# Reading the interface between a nanobody and a YCII-related domain

The target is a YCII-related domain-containing protein from the Terrabacteria group.

Target sequence: MPAPPRQPDDNLGRSPPDHLTGDSEGTNNQMPTFMAIITYGDRAIRDTARPRHREYLQHLLDTGKLHESGPFTDDSGAAIVYRAADEAEARSLLENDPYSQDGALAESRLVEWNILFSSRA

Starting nanobody, numbered sequentially along the chain: EVQLQASGGGLVQPGGSLRLSCAASGIISRILAMSWYRQAPGKQREVVATIARHGTTYYQDSVEGRFTISRDMAKNTVYLQMNSLKPEDTAVYFCNAFVSGTYWRRYWGQGTQVTVSS

The predicted pose of the binder on its target:
């Protein structure tokens, strides 16, 4: 990483758990976390895009870019929590989602999220 | 903000063709997808076709093979070529754009009337 050992991006949202767990060494930087809340739009477009959307999220999970995701129980939308180096990467991850690209969403919100309390270690 | 100007509607006989245009202006670099919707009297607005920024397209089953969505990147304009028009295609057609930013939302153009007279 081009950044020095004392990174300037502290206070940003971090990967789960918020205390440097997982497969990283203790000197690595924690990835910030970003929460997207997506609101579903047209049902037909969403149904058509859903398999590619799920494949995309699985790929992000497999490559360390996804913290967690799931639809709301009222079927109004979903939360998607990314692991990304910065807001620009997180925005790109949401923009590349088949739901965003195919026009399946009515709206979305993306914010950096500092996880202070979690039941996961 | 994004502004959309739709045009190209009109009266046409069954089997005829029309081409709708939707010119985008404003902060167009954040447009992720552009779509055509239509609304017939007494019916809900429905998606007709979508073209994503990276070129992927979607068509409603009833228009696939007859309508083609395309774009001109230099003019920031999306087109809907409508061939083999049928009376059931009669509707007000709207374009919109899904836009990223602080709020990720759709911006809608004014409608343009398409009438296919039997």
């Amino acid at each position: 990483m081009p950044a020095p050992p004392r990174q300037p991006d502290d206070n940003l949202g971090r990967s789960p758990p918020d205390h440097l767990t997982g497969d990283s060494e203790g000197t690595n930087n924690q990835m910030p976390t970003f929460m997207a809340i997506i609101t579903y739009g047209d049902r037909a477009i969403r149904d058509t895009a859903r398999p590619r959307h799920r494949e995309y999220l699985q790929h992000l999970l497999d490559t360390g870019k996804l913290h967690e995701s799931g639809p709301f129980t009222d079927d109004s939308g979903a939360a998607i929590v990314y692991r990304a180096a910065d807001e620009a990467e997180a925005r790109s991850l949401l923009e590349n989602d088949p739901y965003s690209q195919d026009g399946a969403l009515a709206e979305s919100r993306l914010v950096e999220w500092n996880i202070l309390f979690s039941s996961r270690a | 903000e994004v502004q959309l100007q739709a045009s190209g509607g009109g009266l046409v006989q069954p089997g005829g063709s029309l081409r709708l245009s939707c010119a985008a202006s404003g902060i167009i670099s954040r447009i992720l997808a552009m779509s055509w919707y239509r609304q017939a009297p007494g019916k809900q607005r429905e998606v007709v076709a979508t073209i994503a920024r990276h070129g992927t397209t979607y068509y409603q089953d009833s228009v696939e093979g007859r309508f083609t969505i395309s774009r001109d990147m230099a003019k920031n304009t999306v087109y809907l070529q409508m061939n083999s028009l049928k009376p059931e295609d009669t509707a007000v057609y709207f374009c919109n754009a899904f836009v990223s930013g602080t709020y990720w939302r759709r911006y809608w153009g004014q409608g343009t009337q398409v009438t296919v007279s039997s």

Nothing here has been measured in an assay: all structures and effects on binding are a model's predictions.

## The three CDR loops

What happens when H54N in the binder's CDR2 is combined with G101P in CDR3?

Result: The variant scores below the starting design, which remains the current lead. Binder His54 originally rests against target Gln101, while binder Gly101 has no lasting contact. The model cannot place the variant reliably, so there are no new contacts to compare. Losing the histidine ring or stiffening CDR3 with proline could each be responsible.

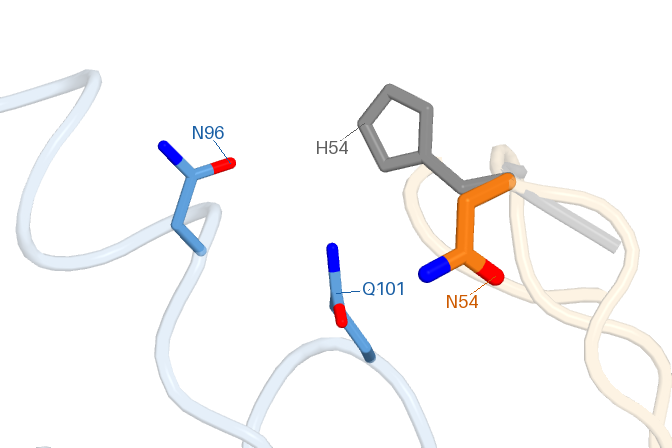
H54N overlaid on the earlier pose near target Asn96 and Gln101, with the old side chain in gray, the new one in orange and target residues in blue. Dashes in these pictures mark polar contacts in a single prediction; only those that persist from model to model count as bonds in the text.

How does the single CDR3 replacement G101K fare?

Result: It is predicted to bind more weakly than the current lead. The glycine has no steady partner to lose, yet the variant's position on the target becomes uncertain, so contacts do not explain the drop. Since the proline variant also falls short, the loop may need glycine's small size or backbone freedom.

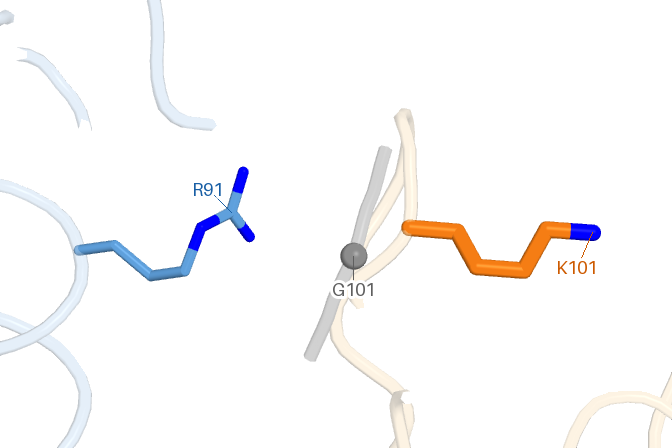
G101K shown with target Arg91.

What follows from F98L/W104S, which replaces two aromatic residues in CDR3?

Result: The pair scores below the current lead. In the lead, binder Phe98 lies against target Leu105 and Glu107. Binder Trp104 touches target Arg91, Leu94, Glu95 and Ser108, and its backbone hydrogen-bonds to that of Ser108. With both rings gone, no dependable binding mode emerges. Lost nonpolar surface is a likely cause, though neither replacement can be singled out.

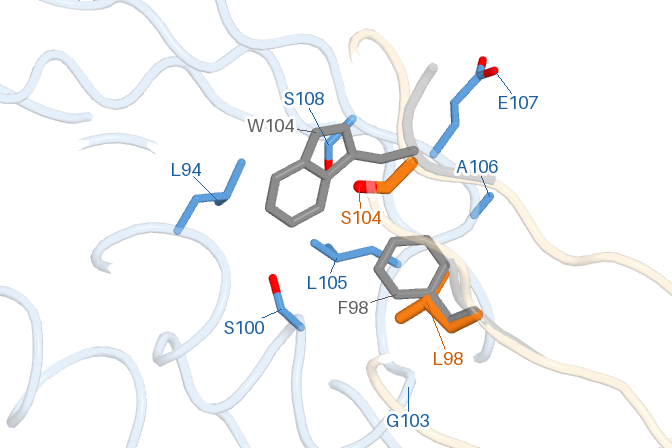
F98L/W104S overlaid on the earlier pose, with target Leu94, Leu105, Glu107 and Ser108.

In CDR1, what is the effect of L32Y?

Result: Predicted binding is weaker than for the current lead. Binder Leu32 leans on Glu95 in a target helix, and with tyrosine the model no longer settles on a complex. Glutamate has a short hydrocarbon stem that a leucine can cover, and a long, rigid ring may fit there less well.

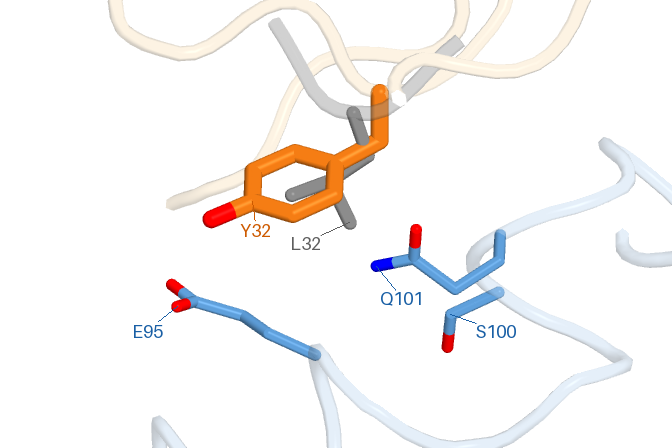
L32Y beside target Glu95, Ser100 and Gln101.

What does F98H, an exchange of one ring for another in CDR3, do?

Result: This variant scores below the current lead. Phenylalanine meets target Leu105 and Glu107, whereas the histidine variant has no trustworthy placement. Histidine is smaller and more polar, which suggests that a ring alone is insufficient beside the target's leucine.

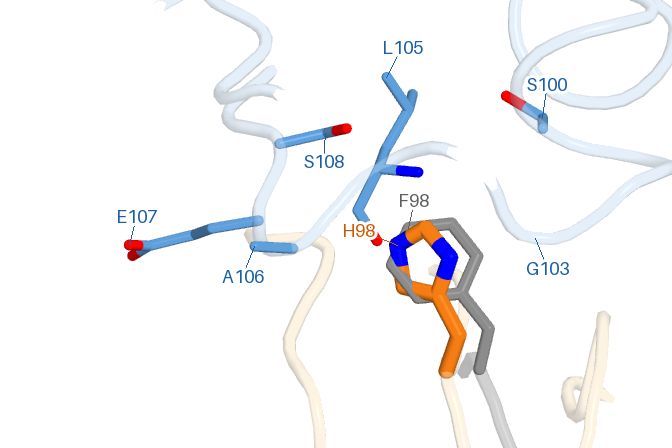
F98H among target residues including Ser100, Leu105 and Glu107.

How does the design respond to W104F in CDR3?

Result: It scores far above the starting design and becomes the current lead, so W104F is carried forward. Binder Phe104 keeps the tryptophan's partners, target Arg91, Leu94, Glu95 and Ser108, along with the backbone hydrogen bond to Ser108. Unchanged partners cannot explain so large a gain. One inference is that the smaller, wholly nonpolar ring sits more comfortably where the target's helix meets its strand.

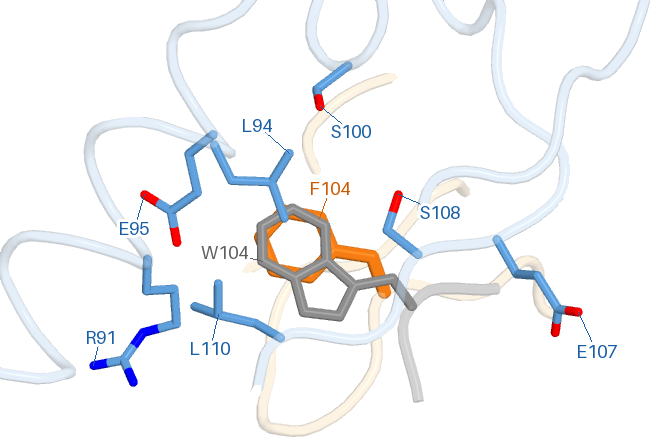
W104F with target Arg91, Leu94, Glu95 and Ser108 among the surrounding residues.

## CDR2 and the end of CDR1

What comes of M34T at the end of CDR1?

Result: The variant scores about level with the current lead and is not kept. Neither methionine nor threonine makes steady contact with the target. Elsewhere, the binder's framework residue Tyr37 gains packing and a hydrogen bond with target Asp42, which shows that an added contact need not improve the prediction.

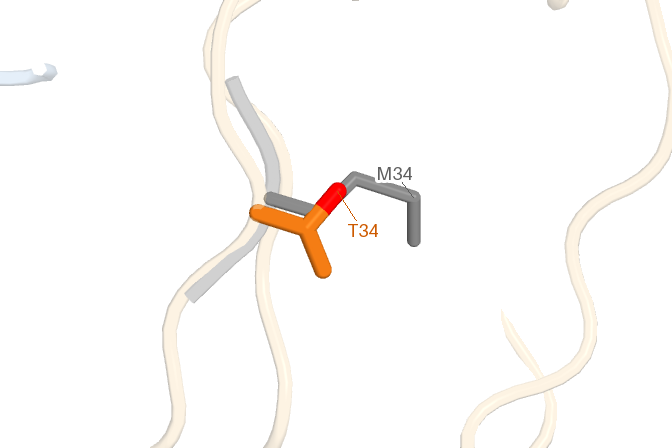
M34T, with no target residue near enough to be drawn.

What happens when A52R/Y58K puts two positive side chains into CDR2?

Result: The variant is predicted to bind far more weakly than the current lead. Binder Ala52 only grazes target Gln101, while the new arginine presses against it and forms a salt bridge with target Asp102. However, both new side chains lie near the target's own positively charged Arg52.

The packing of binder Tyr58 against target Ala44 and Ile45 also disappears. Binder Val47 leaves target Asp42, and binder His54 loses both its packing and its hydrogen bond with target Gln101. Repulsion and lost contacts plausibly outweigh the salt bridges gained, including one between binder Arg105 and target Glu107.

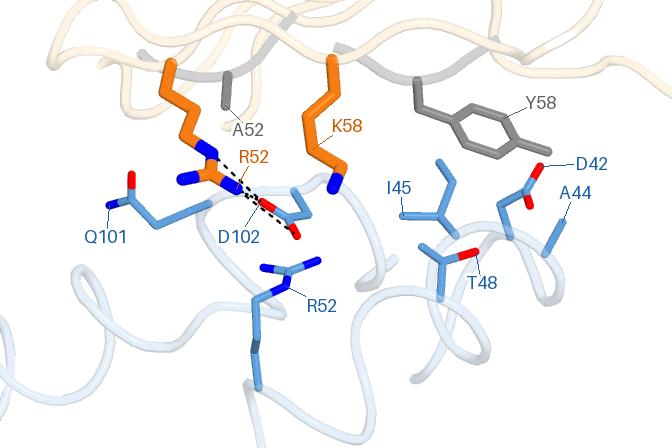
A52R/Y58K with target Ala44, Ile45, Arg52, Gln101 and Asp102.

And if A52R is paired with Y103I in CDR3?

Result: This combination scores far below the current lead. The new arginine again touches target Gln101 and bridges to target Asp102 while sitting near target Arg52. Binder residue 103 switches partners from target Arg109 to Glu107. Packing is lost between binder His54 and target Gln101, binder Tyr58 and target Ile45, and binder Phe98 and target Glu107. A52R is the common suspect in these two variants, but it is never tested alone.

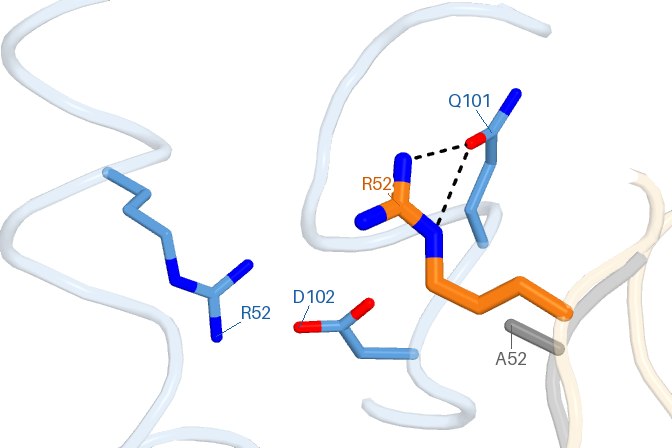
A52R near target Arg52, Gln101 and Asp102.

How do the adjacent CDR1 replacements A33P/M34T fare?

Result: The variant is predicted to bind more tightly and becomes the current lead, carrying both replacements forward with W104F. Binder Ala33 merely brushes target Gln101 and Gly103, whereas proline nestles against target Gln101, Asp102 and Gly103 at the end of a helix. Binder Thr34 has no steady partner, and binder Tyr37 again gains its packing and hydrogen bond with target Asp42.

Because M34T alone gives that same Tyr37 contact without benefit, proline probably supplies the improvement. Its ring adds contact surface and may also steady the loop.

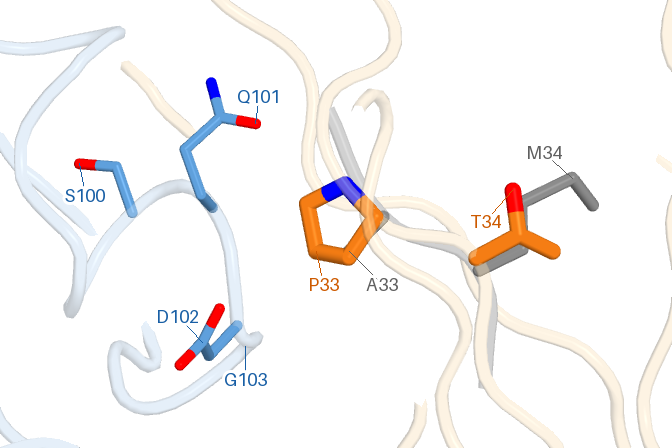
A33P/M34T with target Ser100, Gln101, Asp102 and Gly103.

## Side chains facing the target's helices and strand

What is the effect of L32T/Y58E, spanning CDR1 and CDR2?

Result: The pair scores far below the current lead, and its docking is too uncertain to interpret. The replacements remove the binder leucine that covers target Glu95 and the tyrosine that covers target Ala44 and Ile45. Threonine may be too short, and a charged glutamate is a poor match for a nonpolar patch. Either could account for the loss.

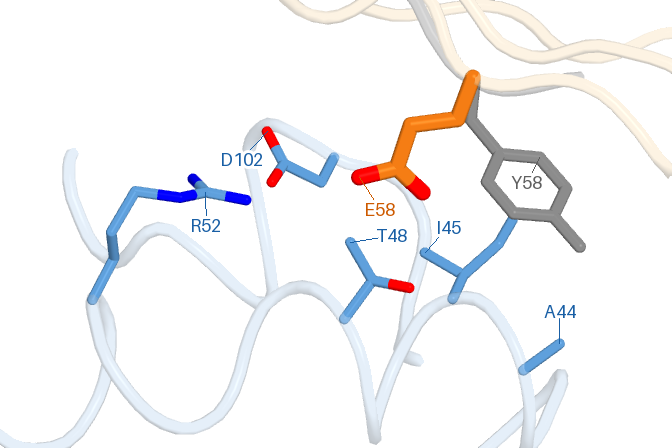
Y58E overlaid on the earlier pose near target Ala44, Ile45, Thr48 and Arg52.

What does a positive charge in CDR1, introduced by L32R, do?

Result: Binding is predicted to be much weaker than for the current lead. Since the leucine touches target Glu95, arginine might seem able to form a salt bridge, but the model finds no convincing complex. Together with L32Y, this suggests that fit matters more at this position than an opposite charge.

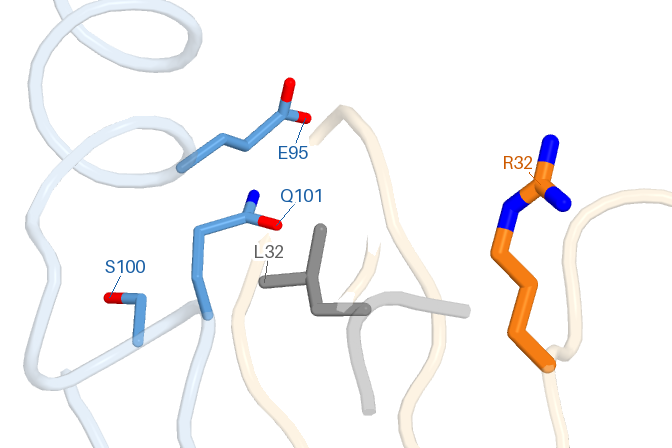
L32R overlaid on the earlier pose, with target Glu95, Ser100 and Gln101.

In CDR3, how does F104I compare with the current lead?

Result: It scores far below the lead. Phenylalanine spans target Arg91, Leu94, Glu95 and Ser108, while the isoleucine variant cannot be positioned with any certainty. Both side chains are hydrophobic, so the difference probably lies in shape. Isoleucine branches close to the backbone and lacks the reach and flat face of a ring.

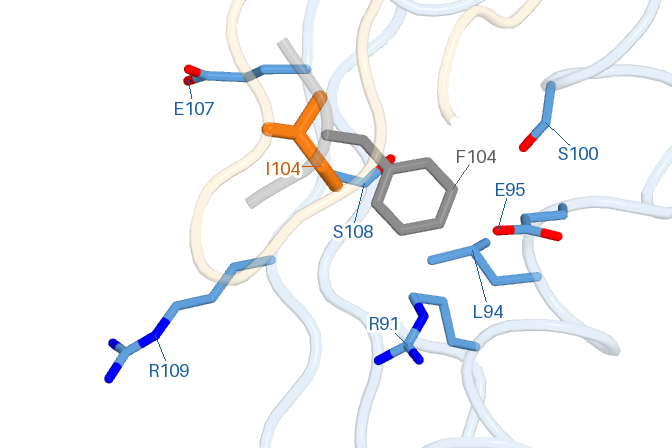
F104I overlaid on the earlier pose among target Arg91, Leu94, Glu95 and Ser108.

What follows from S100Y/R106M, both in CDR3?

Result: The variant is expected to bind far more weakly than the current lead. In the lead, binder Ser100 touches and hydrogen-bonds to target Glu95, and binder Arg106 hydrogen-bonds to the backbone of target Gly103 and Leu105. The variant yields no reliable arrangement. Methionine cannot donate arginine's hydrogen bonds, and tyrosine may crowd a space suited to serine, but the two effects cannot be separated.

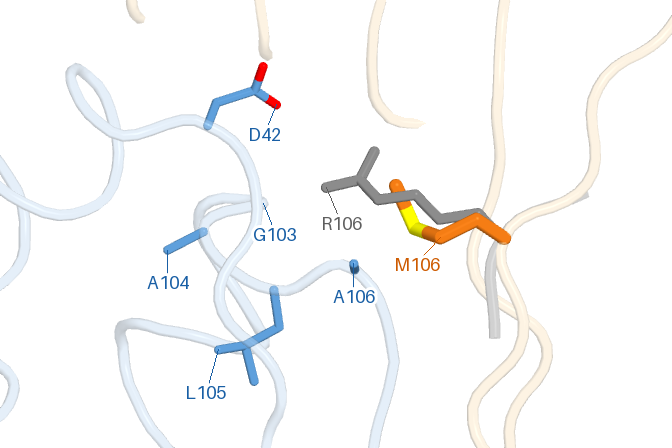
R106M overlaid on the earlier pose near target Asp42, Gly103, Ala104 and Leu105.

What happens when T56E/F98E adds a glutamate to both CDR2 and CDR3?

Result: It scores far below the current lead, with no clear binding mode. Binder Thr56 has no persistent contact, whereas binder Phe98 lies against target Ser100, Leu105 and Glu107. F98E is the likelier cause, since it would trade nonpolar packing for a negative charge near target Glu107. A contribution from T56E cannot be excluded.

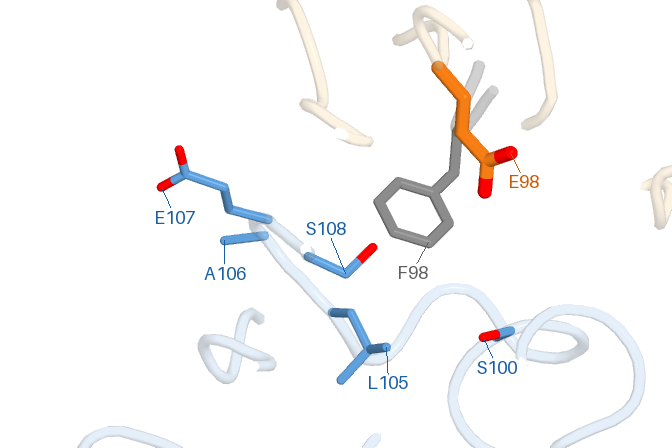
F98E with target Ser100, Leu105, Ala106, Glu107 and Ser108.

How does L32I/F98I fare, with isoleucine in both CDR1 and CDR3?

Result: The model predicts much weaker binding than for the current lead and leaves the variant's placement unresolved. Binder Leu32, against target Glu95, and binder Phe98, against target Ser100, Leu105 and Glu107, both give way to another nonpolar residue. At least one of these sites therefore seems to require a particular shape.

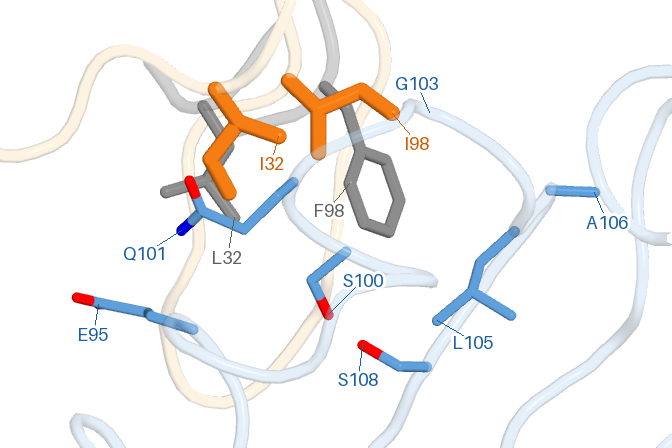
L32I/F98I near target Glu95, Ser100, Gln101 and Leu105.

What does F104Y, which adds a hydroxyl to the CDR3 ring, change?

Result: The variant scores far below the current lead. Tyrosine retains phenylalanine's packing partners and backbone bond, and adds hydrogen bonds to target Arg91 and Glu95. The backbone of binder Gly101 also bonds to target Arg91, binder Arg105 forms a salt bridge with target Glu107, and binder Arg30 no longer sits near the like charge of target Arg91.

Against these gains, hydrogen bonds are lost between binder Ser100 and target Glu95 and between binder Tyr37 and target Asp42. The contacts do not readily explain so large a drop. The hydroxyl may compete with the serine for Glu95, or be costly to remove from water.

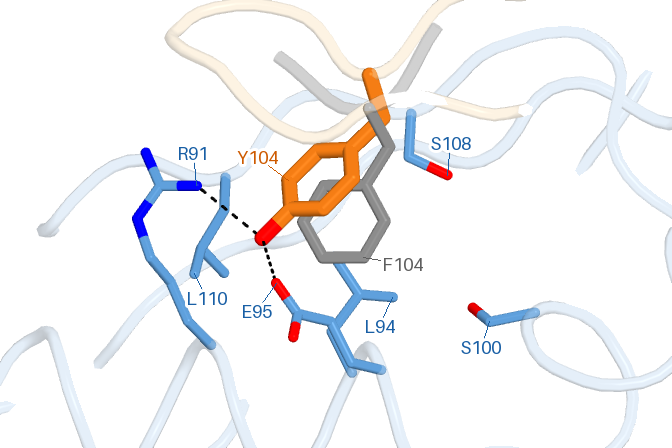
F104Y with target Arg91, Leu94, Glu95 and Ser108.

Back in CDR1, what is the effect of L32F?

Result: It is predicted to bind far more weakly than the current lead. Leucine's contact with target Glu95 gives way to a complex the model cannot define. Phenylalanine lacks tyrosine's hydroxyl, so the poor showing of both suggests that the ring itself is hard to accommodate.

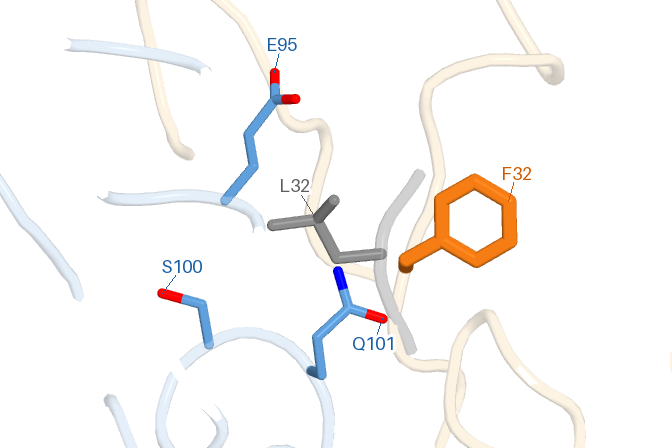
L32F overlaid on the earlier pose beside target Glu95, Ser100 and Gln101.

## The whole interface

The best design overall is A33P/M34T/W104F. It scores far above the starting nanobody, and its interface is predicted with confidence.

Final sequence: EVQLQASGGGLVQPGGSLRLSCAASGIISRILPTSWYRQAPGKQREVVATIARHGTTYYQDSVEGRFTISRDMAKNTVYLQMNSLKPEDTAVYFCNAFVSGTYFRRYWGQGTQVTVSS

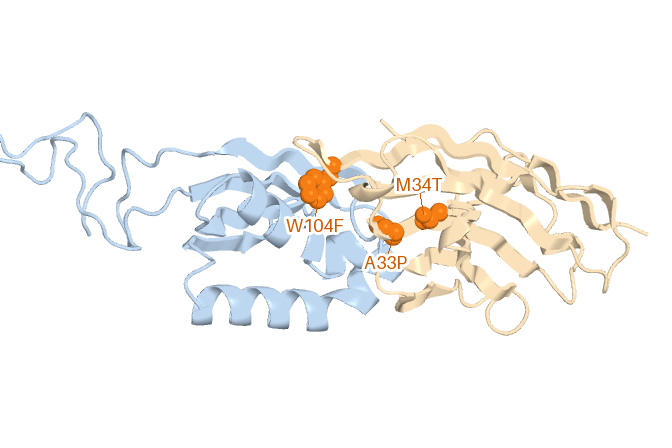
The final complex, with the target in pale blue, the binder in pale orange and the side chains of A33P/M34T/W104F as orange spheres.

The predictions favor a binder anchored by two CDR3 phenylalanines. Phe104 lies between target Arg91, Leu94 and Glu95 on the helix and Ser108 on the strand, and does much better there than tryptophan, tyrosine or isoleucine. Phe98 covers target Ser100, Leu105 and Glu107, and every variant that replaces it scores lower. In CDR1, the preferred residues are leucine at 32, against target Glu95, and proline at 33, against target Gln101 through Gly103.

Around this core, the favored design keeps binder Gly101 and the packing of binder Tyr58 on target Ala44 and Ile45. Hydrogen bonds join binder Ser100, His54 and Tyr37 to target Glu95, Gln101 and Asp42, respectively. The target's backbone is held by binder Arg106 and by the backbones of binder Thr102 and Phe104, though the separate worth of these bonds is untested.

The predictions argue against aromatic rings or arginine at binder position 32 and against polar residues at 98. Less certainly, since the evidence comes from paired replacements, they disfavor arginine at 52 and charged residues at 58. Overall, they favor closely fitting nonpolar side chains over extra salt bridges or hydrogen bonds that come at the expense of existing contacts.